User: The target is a HEPN domain-containing protein from the TACK group: MDLLKRRALSFLEAAKFSLQKGFYDLAAFNAEQAAQIYLKATLLELIGDYPRTYSLIHLLSELKRVDEKLVDGFIRENKRGLHNLEDAYLTSRYFYKSFDREDGEYLIDLAERVISLCEKLRHSMGKI

The starting binder is a nanobody: EVQLVESGGGLVQAGGSLRLSCVASGITSDFFFMAWYRQPPGNERDWVATILTRTIDYADSVKGRFTVSRDNAKNTLYLQMNSLEPEDTATYYCWDETRQIWGQGTLVTVSS

Predicted structure:
């Protein structure tokens, strides 16, 4: 469990470094990996398992059983951004979309908000 | 090695304010995922706030009264505590999630 969170945070750090170096596609990819892995780590800790999917919205939807209102609100507020974050993973494999600095900044911020949501849900369940 | 040292705790009357500091030693470019926790006497540690680079979240019990800020030049994380209540009495700890290290804590006592 802690190992998955550490890996996710390493991807987030790599995303910030990539952004600083002007590697915006790599920044977006690493931000998506940070969010996806952190969601899976959180699901494993709080639920005991996670779906085998790369869909961030599907992973987030599984956390509704912890706090439906909070998770629904988060998905609704960020739905377009979450699709763009998912695309960062797919696009890096198929090379048909590129990201600029503003995209990289936004997607890193969104990944941080996903992580913060996970932490808020963990704390609501009495986790440290 | 990164070390966290909290300070600024003390005795304050209800309604008062305190500002806690958490000084970190080490590499500042990696210092982006921090949290404040507190441990009331005889109880387990409770989450207070989480801080990433641009995202800050607060526990419902302190939202609107506590504010977190960061001074990267000084490697210092702050917790401004306003409108303090006796229920805020605790030892306050900062936590580095990335490095999995705790500070030693600073005691805050809020009297009625």
């Amino acid at each position: 469990m802690d190992l998955l969170k550490r890996r996710a945070l390493s991807f987030l750090e790599a995303a910030k470094f990539s952004l600083q170096k002007g590697f915006y596609d790599l920044a977006a990819f690493n931000a998506e990996q940070a969010a996806q892995i952190y969601l899976k780590a959180t699901l494993l800790e709080l639920i005991g398992d996670y779906p085998r999917t790369y869909s961030l919205i599907h992973l987030l939807s599984e956390l509704k059983r912890v706090d439906e209102k909070l998770v629904d609100g988060f998905i609704r507020e960020n739905k377009r951004g979450l699709h763009n974050l998912e695309d960062a993973y797919l696009t890096s494999r198929y090379f048909y979309k590129s990201f600029d600095r503003e995209d990289g900044e936004y997607l890193i911020d969104l990944a941080e908000r996903v992580i913060s949501l996970c932490e808020k849900l963990r704390h609501s369940m009495g986790k440290i | 090695e990164v070390q966290l040292v909290e300070s600024g705790g003390g005795l304050v009357q209800a309604g008062g304010s305190l500002r806690l500091s958490c000084v970190a030693s080490g590499i500042t470019s990696d210092f982006f995922f921090m949290a404040w926790y507190r441990q009331p006497p005889g109880n387990e540690r409770d989450w207070v706030a989480t801080i990433l680079t641009r995202t800050i979240d607060y526990a419902d019990s302190v939202k609107g009264r506590f504010t977190v800020s960061r001074d990267n030049a000084k490697n210092t994380l702050y917790l401004q505590m306003n409108s303090l209540e006796p229920e805020d009495t605790a030892t306050y700890y900062c936590w580095d999630e990335t490095r999995q290290i705790w500070g030693q804590g600073t005691l805050v006592t809020v009297s009625s």

Where do they meet?

Reply: Mostly on the target's helices. Nanobody F32, F33 and L52 cover a patch that includes target L9, L12 and I115. CDR2 makes polar contacts with target K16, D109, E112 and S116, while framework aromatics meet target H123 and I128. Numbering runs sequentially along each chain, without an antibody scheme. All structures and binding effects here are computed, not measured.

User: What does L52F do to the nanobody?

Reply: L52, in CDR2, rests against target E112 and I115. The mutant is expected to be a weaker binder than the parent, meaning the best design so far. It has no reliable modelled pose, so its contacts are unknown, but the ring may be too bulky for this spot.

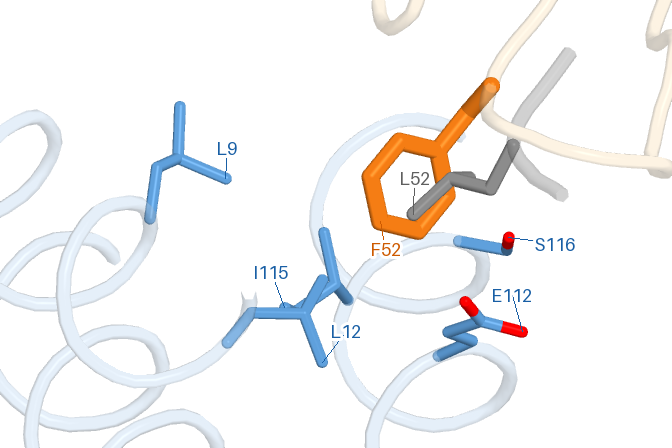
L52F near target E112 and I115, with the old side chain gray, the new one orange and target residues blue. Throughout, dashed lines are the polar contacts of just the one model drawn; some don't hold up in repeat predictions, and the text doesn't count them.

User: And D30R?

Reply: D30, in CDR1, sits near the similarly charged target E13. The prediction is a weaker binder, with no dependable placement. Reversing the charge should in principle relieve repulsion, so the starting contacts don't explain this.

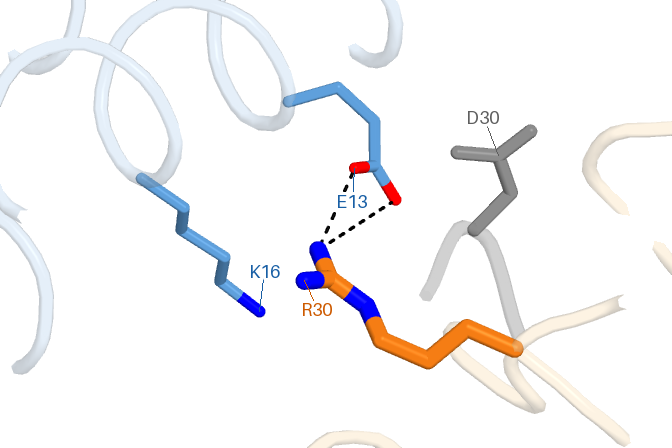
D30R beside target E13 and K16.

User: What about T50G, L52Y and R54Q together?

Reply: All lie in CDR2. T50 grazes target H123, L52 meets target E112 and I115, and R54 has a salt bridge to target D109 and a backbone hydrogen bond with target E112. This mutant is expected to bind more weakly, and its pose is uncertain. Losing the charge pair or crowding position 52 could each contribute.

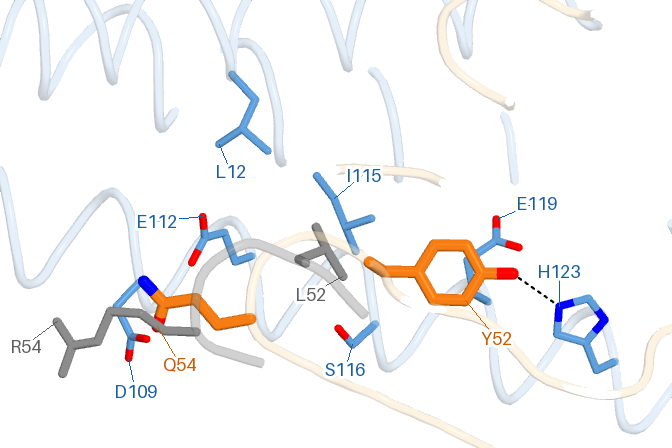
L52Y and R54Q with target D109, E112 and I115.

User: How do F33Y and Y58Q fare?

Reply: F33, in CDR1, lies against target L9, I115 and E119, while Y58, in CDR2, just reaches target K120. A weaker binder is expected. No clear pose emerges; the added hydroxyl may suit the greasy patch poorly, but the mutations aren't separated here.

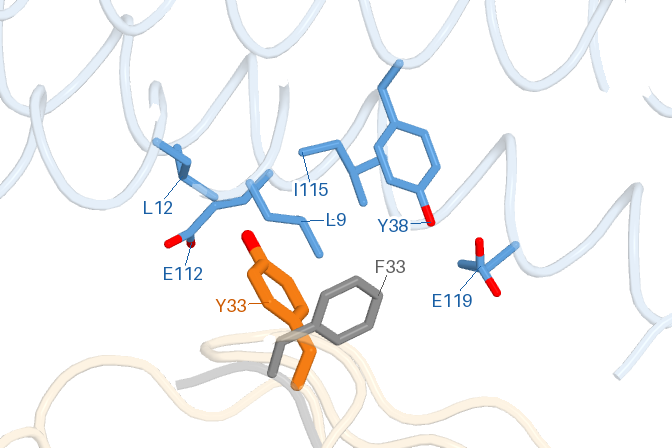
F33Y among target L9, Y38, I115 and E119.

User: And D30F with T98D?

Reply: D30 neighbours target E13, and T98, in CDR3, brushes target L9. The pair is predicted to weaken binding and leaves the geometry unresolved. A new carboxylate may be unwelcome near this leucine and glutamate, though either mutation could be responsible.

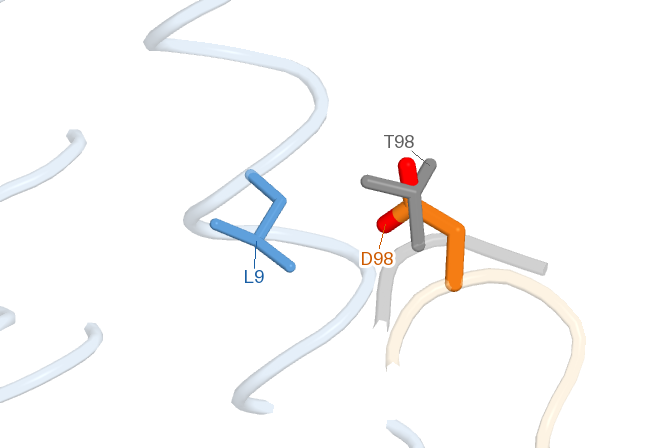
T98D next to target L9.

User: What happens with F32G and T53M?

Reply: F32, in CDR1, covers target L12 and E13, and T53, in CDR2, hydrogen-bonds to target K16 and E112. The expected result is a weaker binder, without a trustworthy pose. Glycine removes an aromatic surface and methionine replaces a hydroxyl with bulk, both plausible costs.

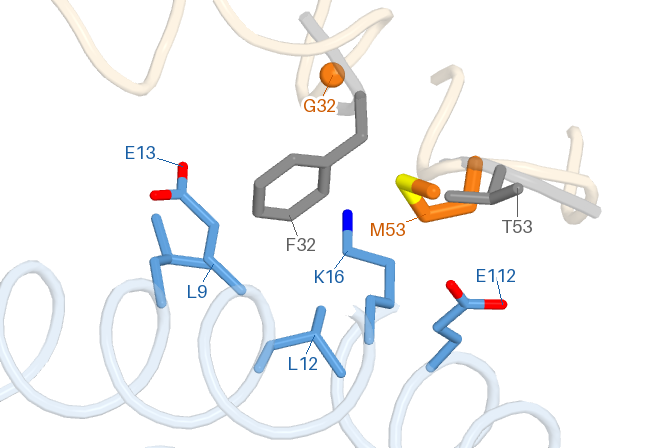
F32G and T53M with target L12, E13, K16 and E112.

User: What about D30Q plus Y58D?

Reply: D30 is close to target E13, and Y58 lightly touches target K120. Binding is predicted to be weaker, and the new contacts can't be assigned, so the cause is unclear. Three mutants lacking D30 now give no support to simply removing that charge.

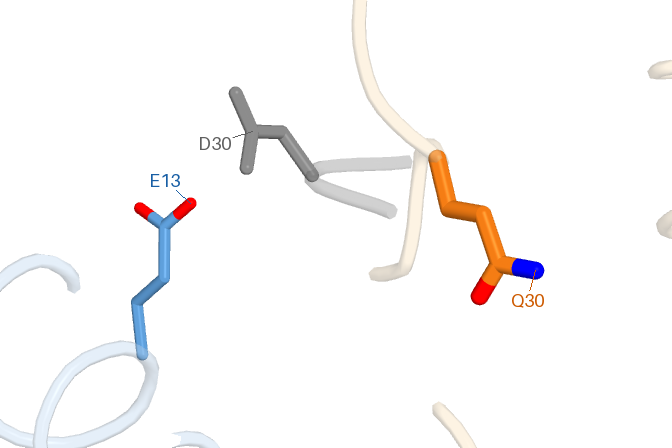
D30Q, laid onto the parent's pose, near target E13.

User: What does T55V do?

Reply: T55, in CDR2, leans on target R113. This mutant is expected to be a far stronger binder and becomes the parent. V55 contacts both target E112 and R113 and has a backbone hydrogen bond with that glutamate. Elsewhere, nanobody Y58 gains a backbone hydrogen bond with target K120, nanobody D30 is no longer close to target E13, and nanobody Y37 trades its hydrogen bond to target H123 for packing. Valine keeps threonine's branched shape but swaps its hydroxyl for a methyl, which probably suits the carbon stems of the charged target side chains.

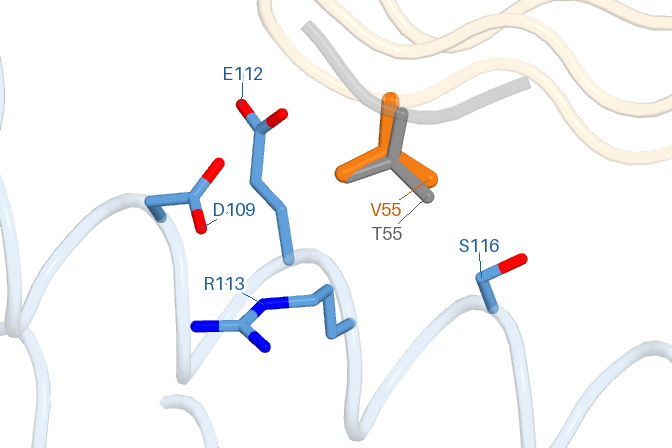
T55V with target D109, E112, R113 and S116.

User: On that parent, what about F33V?

Reply: F33 now nestles among target L9, Y38, I115 and E119. A far weaker binder is predicted, with no settled pose. Valine is hydrophobic too, but probably too short to span those residues.

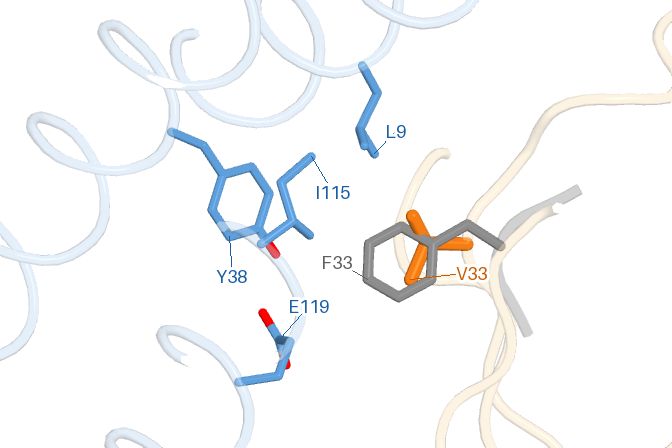
F33V among target L9, Y38, I115 and E119.

User: And F31W with F33A?

Reply: In this parent, CDR1's F31 lies on target L12, E13 and K16, and F33 fills the neighbouring patch. The mutant is expected to bind far more weakly and can't be placed reliably. Losing the ring at 33 could suffice, judging by F33V, though the larger tryptophan may also interfere.

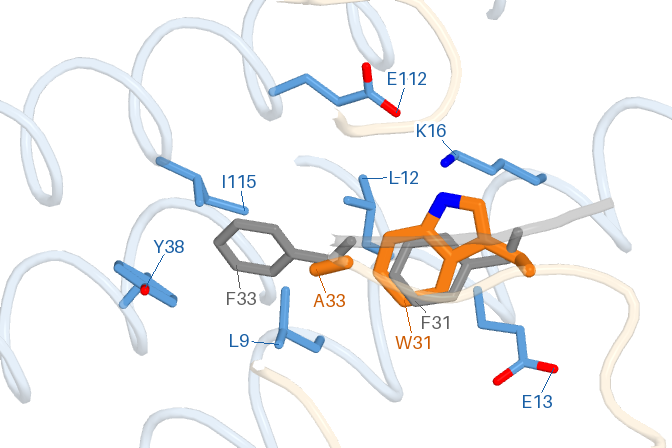
F31W and F33A with target L9, L12, E13, K16 and I115.

User: How does D57Q fare?

Reply: D57, in CDR2, hydrogen-bonds to target S116 and forms a salt bridge with target K120. Glutamine is expected to make a far weaker binder. Its contacts are uncertain, but a longer, neutral side chain gives up the charge pair and may misalign the hydrogen bond.

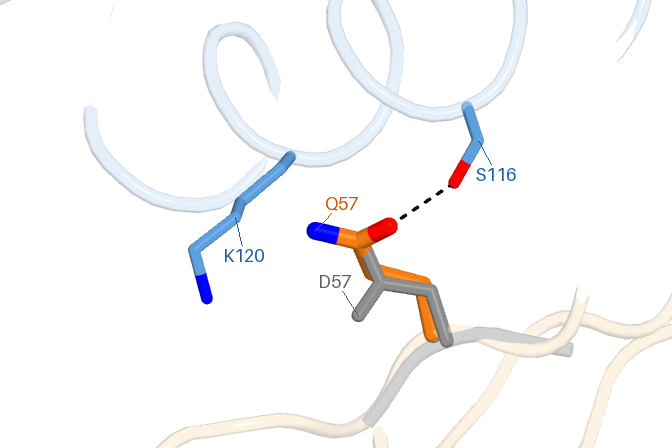
D57Q beside target S116 and K120.

User: What about T53G, E97K and Q100R?

Reply: T53 hydrogen-bonds to target K16. In CDR3, E97 pairs with target K5 but sits near the negative target E119, while Q100 touches target M1 and hydrogen-bonds to its backbone. The combination is expected to be a stronger binder, so all three carry forward.

K97 lies against target E119 and forms a salt bridge with it, despite the positive target R122 nearby. G53 hardly reaches the target, and R100 has no steady partner. Nanobody F33 loses contact with target Y38 and I115, as does nanobody Y37 with target H123. Turning repulsion into attraction at 97 is a plausible reason for the gain, but no mutant isolates it.

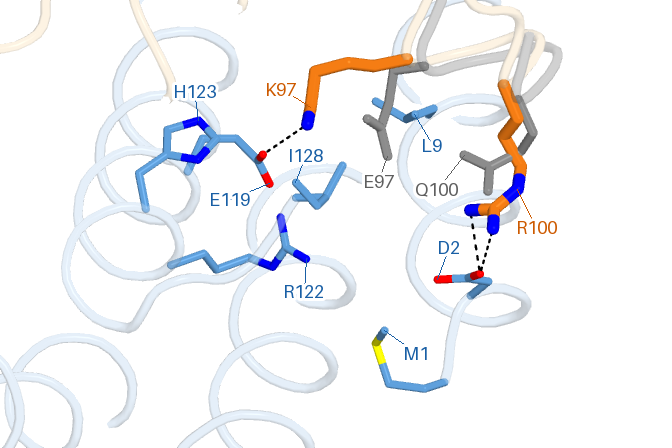
E97K and Q100R with target M1, E119 and R122.

User: What follows from G53D, Y58L and K97F?

Reply: G53 skims target K16 and E112, Y58 skims target K120, and K97 pairs with target E119. Predicted binding is far weaker, with no credible pose. Phenylalanine cannot keep the salt bridge, and aspartate may repel target E112, but their shares are unknown.

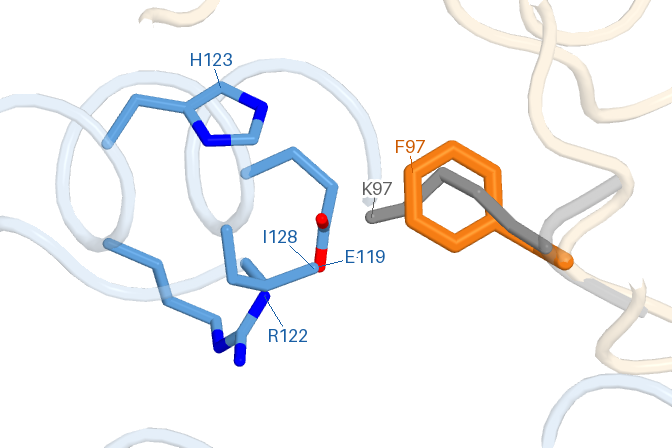
K97F, laid onto the parent's pose, near target E119, R122 and H123.

User: And I56T with T98K?

Reply: I56, in CDR2, has no consistent target contact, and T98 only grazes target L9. A stronger binder is expected, and this becomes the parent. K98 forms a salt bridge with target E13, while T56 still lacks a partner. Target K120 gains packing and a salt bridge from nanobody D57 and a backbone hydrogen bond with nanobody Y58, and is no longer near nanobody K63. The new charge pair at 98 probably helps, though T56 could act indirectly on its neighbours.

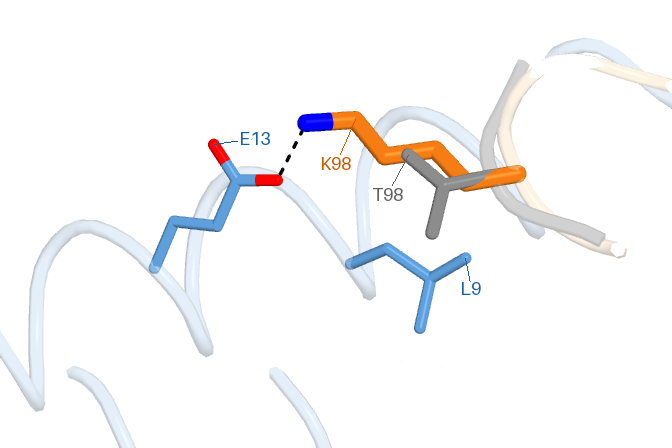
T98K with target L9 and E13.

User: What does V55L do?

Reply: V55 sits against target E112 and R113. The mutant is expected to be a weaker binder. Leucine touches the same residues, but the pose shifts, and target K120 loses its packing with nanobody D57 and its backbone hydrogen bond with nanobody Y58. The longer side chain seems to nudge CDR2 out of place.

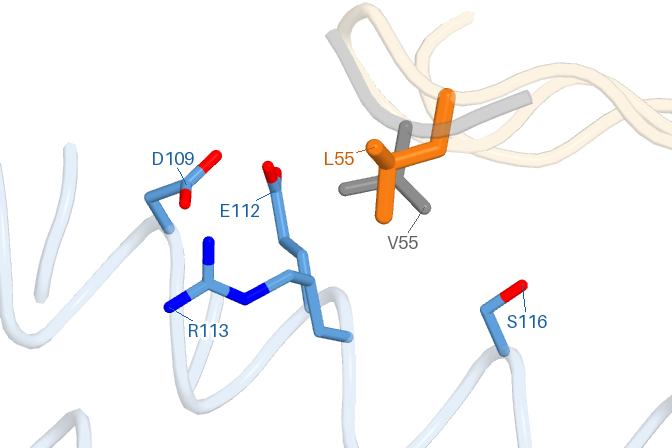
V55L beside target E112 and R113.

User: What about F33Y by itself?

Reply: Here F33 contacts target M1, L9, I115 and E119. Adding the hydroxyl is predicted to give a far weaker binder. Y33 keeps only target L9 and E119, and nanobody W95 loses target I128, although nanobody K98 gains packing against target E13. The patch probably accommodates a polar ring tip poorly, which also fits the earlier mutant containing F33Y.

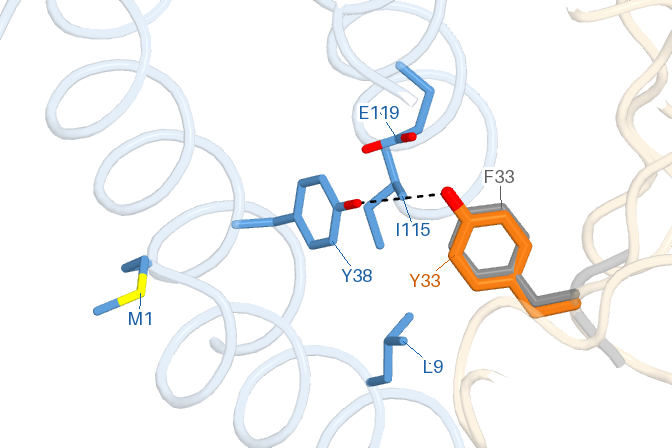
F33Y among target M1, L9, I115 and E119.

User: And F32Y, T50G and L52F together?

Reply: F32 spans target L9, L12, E13 and K16, T50 brushes target H123, and L52 meets target L12, E112 and I115. This mutant is expected to bind far more weakly, and its arrangement is unresolved. Crowding at 52 would agree with L52F alone, but the other mutations may add to it.

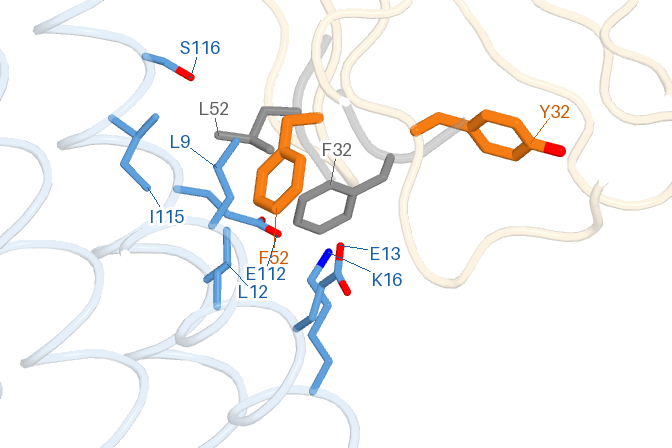
F32Y and L52F, laid onto the parent's pose, with target L12, K16, E112 and I115.

User: Which design comes out best overall?

Reply: The one carrying T53G, T55V, I56T, E97K, T98K and Q100R. It is expected to be a far stronger binder than the start, and its interface is confidently modelled.

Its sequence is: EVQLVESGGGLVQAGGSLRLSCVASGITSDFFFMAWYRQPPGNERDWVATILGRVTDYADSVKGRFTVSRDNAKNTLYLQMNSLEPEDTATYYCWDKKRRIWGQGTLVTVSS

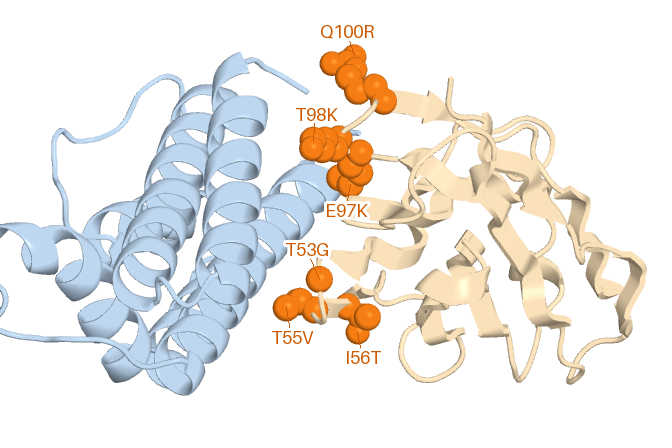
The whole final complex, with the target pale blue, the binder pale orange and side chains that differ from the start as orange spheres.

User: So what does this target want from a binder?

Reply: The predictions favor a closely fitted hydrophobic centre. Nanobody F32, F33 and L52 cover target L9, L12 and I115, and a small, branched, nonpolar V55 lies against target E112 and R113. Single mutations support phenylalanine at 33, leucine at 52 and valine at 55, whereas F32 changes only in combinations.

Around that centre they favor complementary charges: nanobody D57 for target K120, nanobody K97 for target E119, and nanobody K98 for target E13. The evidence is most direct for D57, since both lysines arrive with other mutations. Nanobody W47 meets target H123, and nanobody Y37, W95 and W102 surround target I128, though no mutant tests these aromatics.

The predictions argue against shrinking position 33 or giving it a hydroxyl, putting an aromatic ring at 52, lengthening 55 or neutralizing 57. They also caution against assuming that every like-charge pair needs removing, since no mutant replacing nanobody D30 is expected to bind more strongly.